Mutating a minibinder against glutathione S-transferase

The target was glutathione S-transferase from Pseudomonadota: MQQKKLILYSTPLSGHCHKVEQFLLFLDLPYEIIHAPSEIRTTEMFRHLNPLQQIPILIDDQKTITDSNAILIYLAKQYAPNSHWLPEDPMGAADIQRWLSIAAGEIKYGCAIARAVKQWDYQENLEHAQTIAKRILIFMEQHLQQREWLATKNITIADLSCYAYIAHIPEGGISLAPYPAICQWLKRIEILPKFKAMPKLQHYIDDDTI

The starting binder was: SNREKLRLVRMWHRFAGPQLEYMPDAAAREIERHFDELEARVAGPEGAGLSMEEVRRALRRIDALFLELVRAQ

All structures and binding outcomes below were computed, and none was tested experimentally.

(1) The first design combined R14G and A16V in binder helix 1. Arg14 had formed a salt bridge with target Glu32 and a hydrogen bond to the Ile33 backbone, while Ala16 rested against target Met45. The variant was predicted to bind less strongly than the starting binder, which remained the incumbent. Val16 still met Met45, but Gly14 only grazed target Ile34. Losing arginine's polar contacts was the likelier cause, although the mutations were not separated.

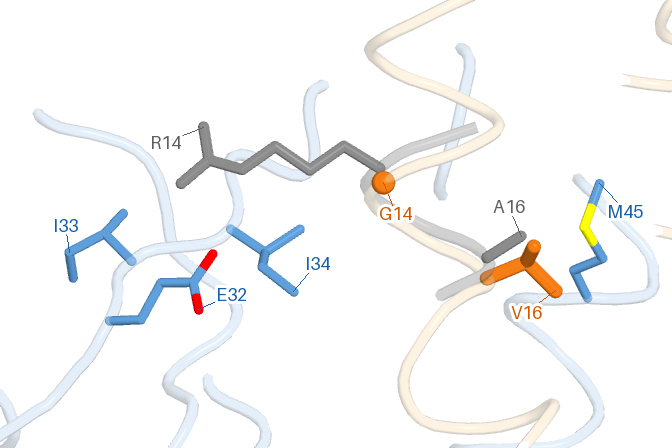
R14G and A16V beside target Glu32, Ile33, Ile34 and Met45, with old side chains gray, new ones orange and target residues blue. Dashes in these pictures mark polar contacts in a single prediction; the text counts only contacts that most of the models share.

(2) W12I and D63Q came together. Trp12 had lain against target Ile40, Thr43 and Met45; Asp63, in helix 3, had touched target Thr43, Glu44 and Met45, hydrogen-bonding to the backbone of the latter two. Following these mutations, the binder was expected to hold far less tightly. Ile12 retained only Ile40, and Gln63 made neither hydrogen bond, suggesting that both helices had lost some grip.

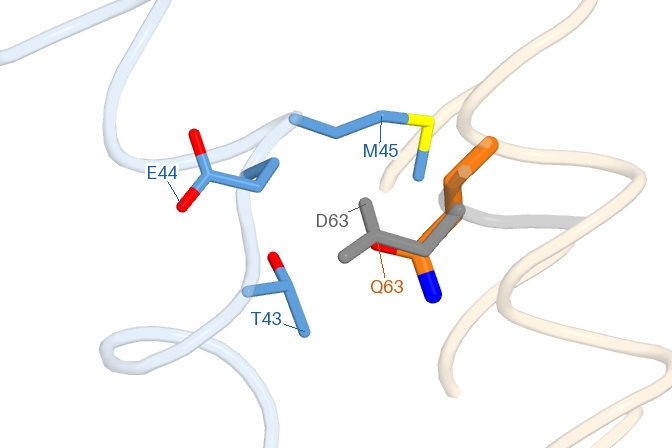
D63Q beside target Thr43, Glu44 and Met45.

(3) Y22L was paired with F35K. Tyr22 had hydrogen-bonded to the backbone of target Asp61 and leaned on Gln62, while Phe35, in helix 2, scarcely reached target Met45. The prediction was an impairment. Leu22 merely brushed Gln62, and Lys35 found no lasting partner. Leucine's side chain cannot hydrogen-bond, which may have mattered beside this polar loop, though F35K could have contributed.

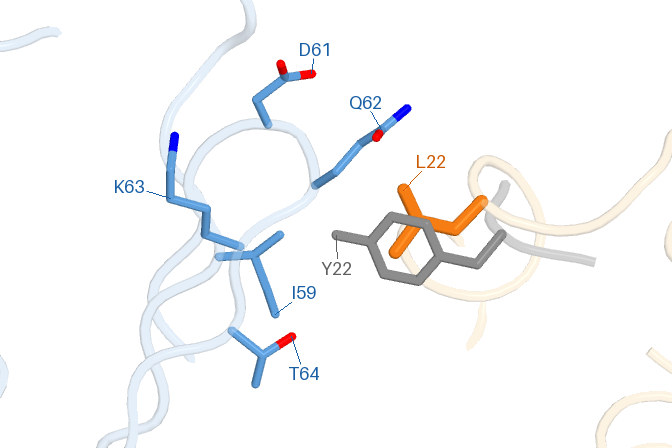
Y22L beside target Ile59 and Asp61 through Thr64.

(4) M11Y replaced a methionine that nestled against target Pro37 and Ile40. The computed verdict was an impaired binder. Tyr11 made no stable contact with the target, perhaps because a rigid ring could not settle where the flexible methionine had fitted.

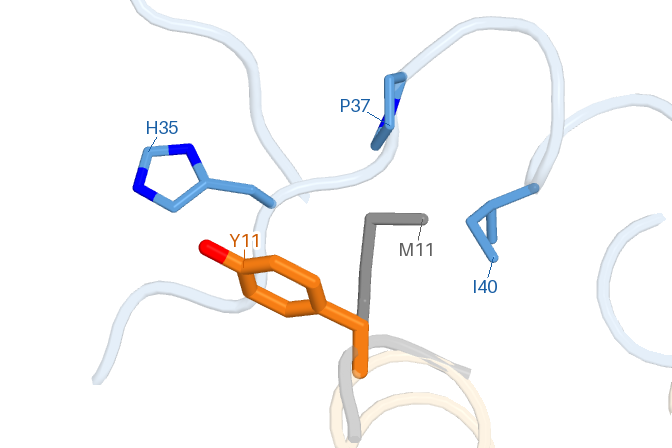
M11Y near target His35, Pro37 and Ile40.

(5) M11F exchanged the same methionine, next to target Pro37 and Ile40, for phenylalanine. This variant was predicted to bind less strongly than the incumbent. Phe11 kept both partners and added target His35, so the contacts alone did not explain the result. Together with M11Y, it suggested that aromatic bulk suited this position poorly.

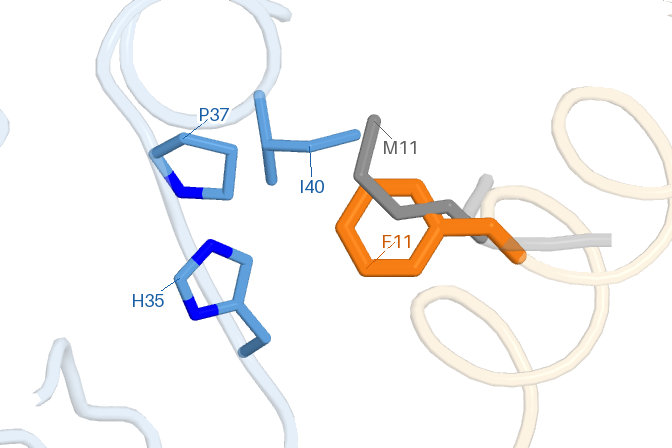
M11F near target His35, Pro37 and Ile40.

(6) R14W removed the arginine that engaged target Glu32 and the Ile33 backbone. Afterward, modeled binding was far weaker. Trp14 lay along the target strand from Glu32 to Ile34 and hydrogen-bonded to Glu32, but the salt bridge and backbone bond were gone. A broad neutral surface apparently could not substitute for arginine's charge and hydrogen-bonding geometry.

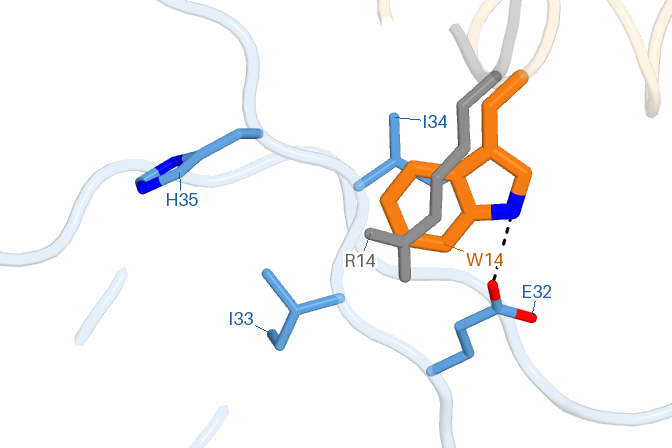
R14W alongside target Glu32 through His35.

(7) D63R reversed the charge of the aspartate that sat against target Thr43 and bonded to the Glu44 and Met45 backbone. A large impairment was predicted. The variant could not be placed reliably on the target, so its contacts were unknown. Aspartate can accept hydrogen bonds from exposed backbone NH groups at the start of a helix, and a long, positive donor probably could not fill that role.

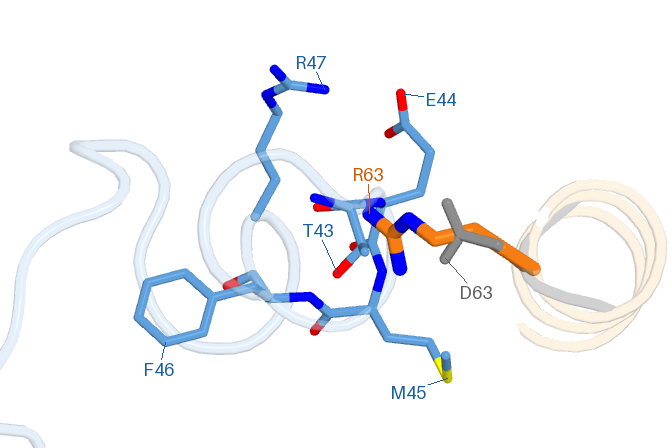
D63R, superimposed on the incumbent's pose, near target Thr43 through Arg47.

(8) W12I alone replaced the tryptophan spanning target Ile40, Thr43 and Met45. The verdict was a binder with lower predicted affinity. Ile12 only skimmed Ile40 and Met45, probably being too small to cover the patch. The decline was milder than in design 2, implying that D63Q had added harm there.

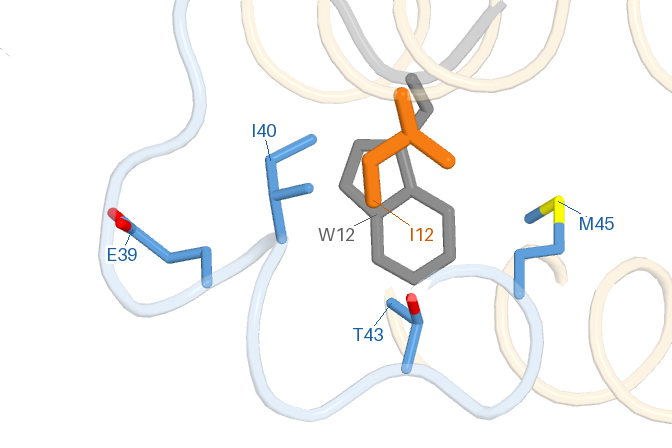
W12I facing target Glu39, Ile40, Thr43 and Met45.

(9) F66H altered a helix 3 phenylalanine that contacted target Met45 and His48. The variant was expected to bind less strongly than the incumbent. His66 kept Met45 but lost His48, and binder Trp12 slipped off Met45. The smaller, more polar ring seemed a poorer cover for this surface.

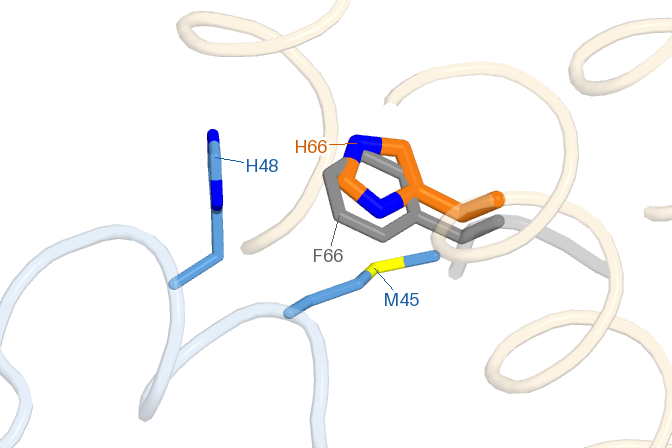
F66H beside target Met45 and His48.

(10) Y22R replaced the tyrosine that bonded to the backbone of target Asp61 and touched Gln62. Following this mutation, the binder was predicted to hold more tightly, and it became the incumbent. Arg22 hydrogen-bonded to the target's Gln62 backbone and to Thr64. Its reach and multiple donor groups plausibly matched the oxygen atoms along this loop and strand better than tyrosine's single hydroxyl did.

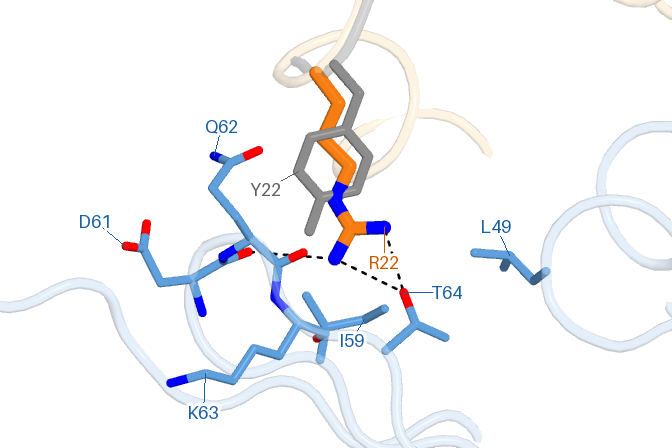
Y22R near target Leu49, Ile59 and Asp61 through Thr64.

(11) F15A and G17R were added to the Y22R incumbent. Phe15 had contacted target Tyr9, Ile40, Met45 and Phe46, with a hydrogen bond from its own backbone to Tyr9; Gly17 had no regular partner. The prediction was an improvement, and both mutations were carried forward. Ala15 preserved the backbone bond and the Ile40 contact, Arg17 formed a salt bridge with target Glu32, and binder Trp12 gained a hydrogen bond to target Glu39. The new charge pair may have outweighed the lost packing, or alanine may have let the helix settle better; neither mutation could be credited alone.

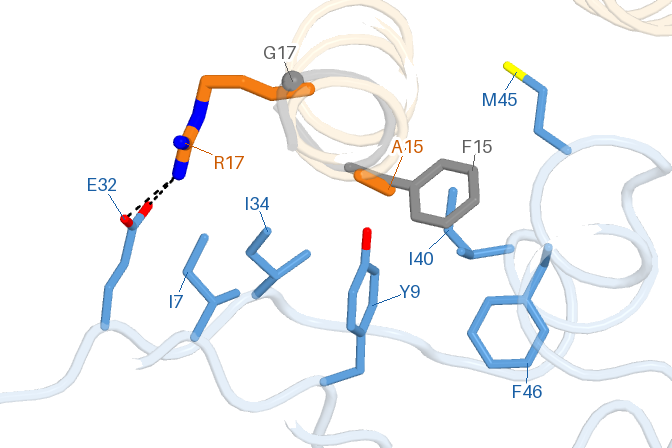
F15A and G17R among target Ile7, Tyr9, Glu32, Ile34, Ile40, Met45 and Phe46.

(12) R22L accompanied V70S. Arg22 had hydrogen-bonded to target Gln62 and Thr64, while Val70 lightly touched target His48. The modeled verdict was a poorer binder. Ser70 stayed in marginal contact with His48, and Leu22 hardly reached Gln62. As in design 3, lost hydrogen bonding at position 22 was a reasonable explanation, again confounded by a second mutation.

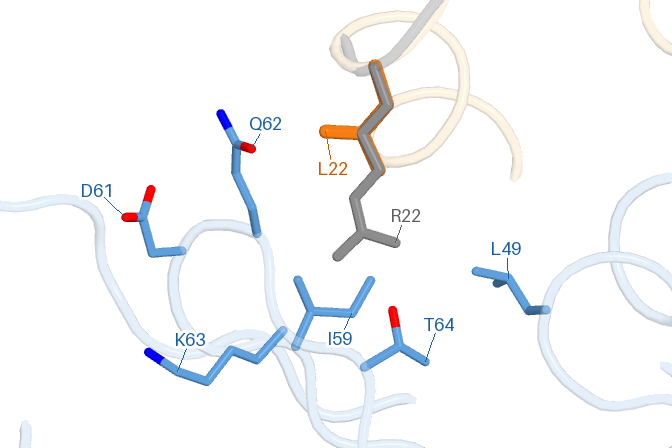
R22L near target Leu49, Ile59 and Asp61 through Thr64.

(13) P18I and D63I changed a proline seated on target Ile7, Tyr9 and Ile34, and the aspartate bonded to the backbone of target Glu44 and Met45. A severe impairment was predicted. Ile18 contacted target Tyr9 and Ile59, while Ile63 touched only Met45 and made no hydrogen bonds. Every replacement of Asp63 had coincided with a large decline, pointing to those bonds, although P18I's share was unknown.

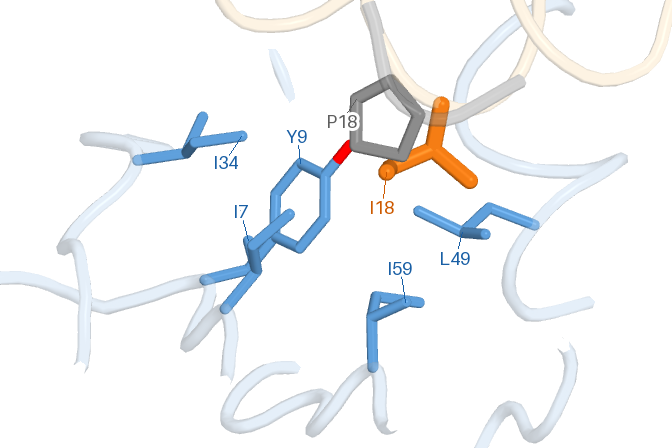
P18I among target Ile7, Tyr9, Ile34, Leu49 and Ile59.

(14) V70H enlarged a helix 3 residue that just reached target His48. The variant was predicted to bind about as strongly as the incumbent and was not kept. His70 rested more fully against His48, but binder Trp12 lost target Met45 and binder Pro18 lost target Ile7. The gains and losses may have canceled.

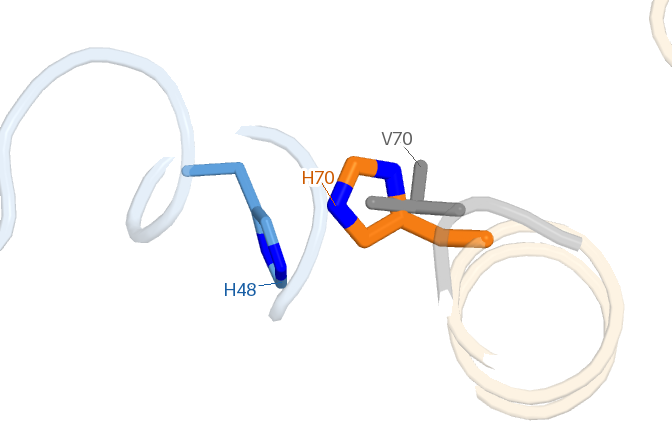
V70H beside target His48.

(15) M11G was combined with Q19I. Met11 had covered target Pro37 and Ile40; Gln19 had touched target Leu49 and bonded to the Met45 backbone. After these mutations, expected binding was about as tight as before, so the incumbent stayed. Gly11 only grazed Ile40, while Ile19 lay against Met45 and Leu49. Hydrophobic packing at position 19 might have offset the missing methionine, or neither change mattered much.

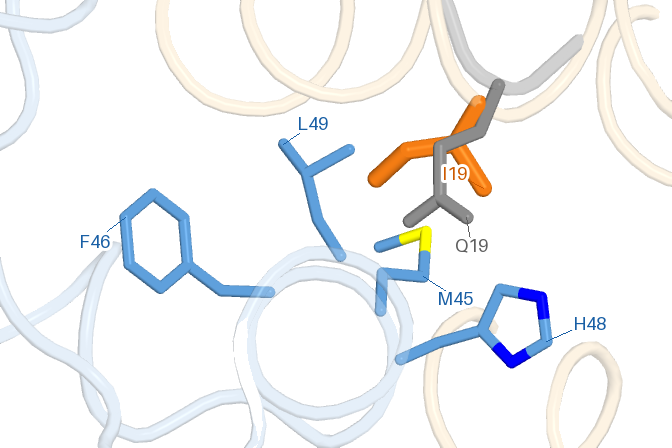
Q19I facing target Met45, Phe46, His48 and Leu49.

(16) W12R replaced the tryptophan that now hydrogen-bonded to target Glu39 and spread over Glu39, Ile40, Thr43 and Met45. The computed verdict was a weaker binder. Arg12 contacted only Ile40 and Thr43, forming no salt bridge despite the nearby glutamate. Like W12I, this suggested that the site favored the broad indole ring.

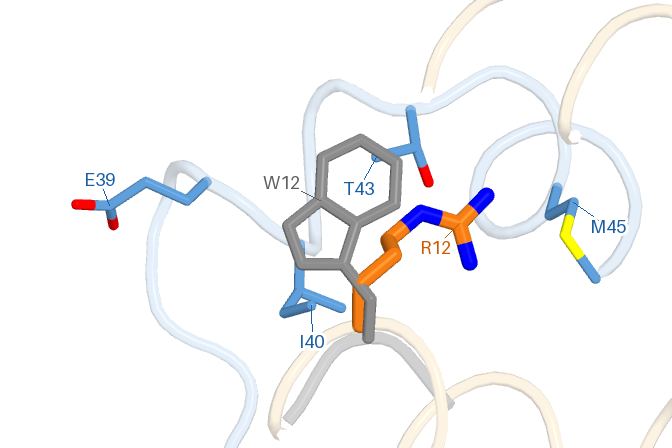
W12R facing target Glu39, Ile40, Thr43 and Met45.

(17) A16F enlarged the alanine lying against target Met45. The variant was predicted to bind more strongly than the incumbent and replaced it. Phe16 kept the Met45 contact, binder Gln19 traded its hydrogen bond to that residue for packing, and binder Val70 closed onto target His48. Binder Trp12 and Asp63 no longer packed against Met45. The ring may have taken over covering the methionine, whose sulfur-containing side chain pairs well with aromatics.

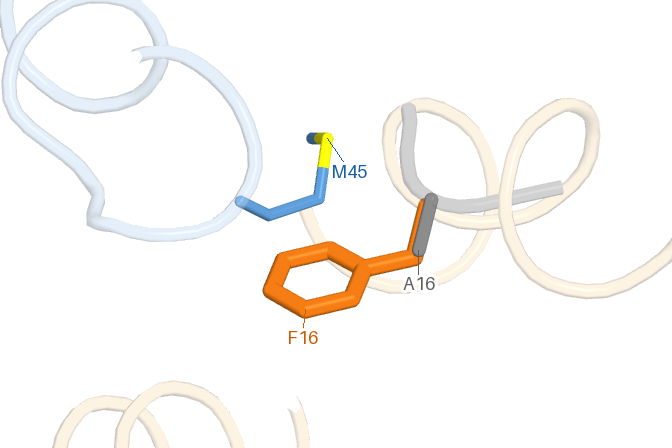
A16F beside target Met45.

The best design carried F15A, A16F, G17R and Y22R. It had a confidently modeled interface and was predicted to bind far better than the starting binder.

Its sequence was: SNREKLRLVRMWHRAFRPQLERMPDAAAREIERHFDELEARVAGPEGAGLSMEEVRRALRRIDALFLELVRAQ

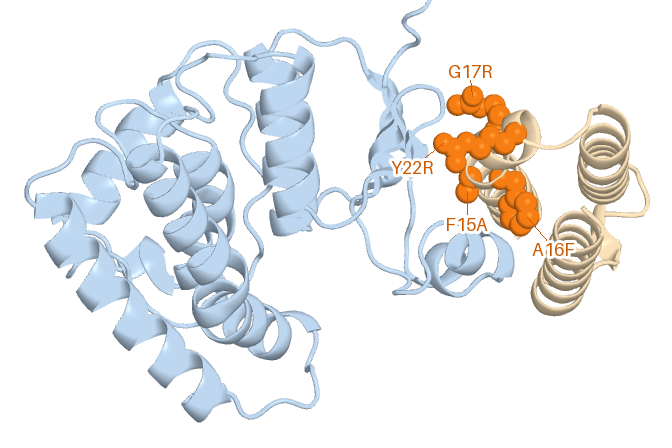
The final complex, with the target pale blue, the binder pale orange and the mutated side chains shown as orange spheres.

Against this target, the predictions favored hydrophobic packing around its Ile40 and Met45, supported by well-placed polar contacts. On the binder, that meant tryptophan at position 12 and phenylalanine at 16 and 66, while alanine sufficed at 15 when accompanied by Arg17. Arginines at 14 and 17 suited target Glu32, and another at 22 supplied a long hydrogen-bond donor toward target Thr64. Binder Asp63, bonded to the target backbone at Glu44 and Met45, appeared especially worth preserving. The predictions disfavored replacing binder Asp63, Arg14 or Trp12, putting aromatics at 11 or histidine at 66, and, less certainly, placing leucine at 22.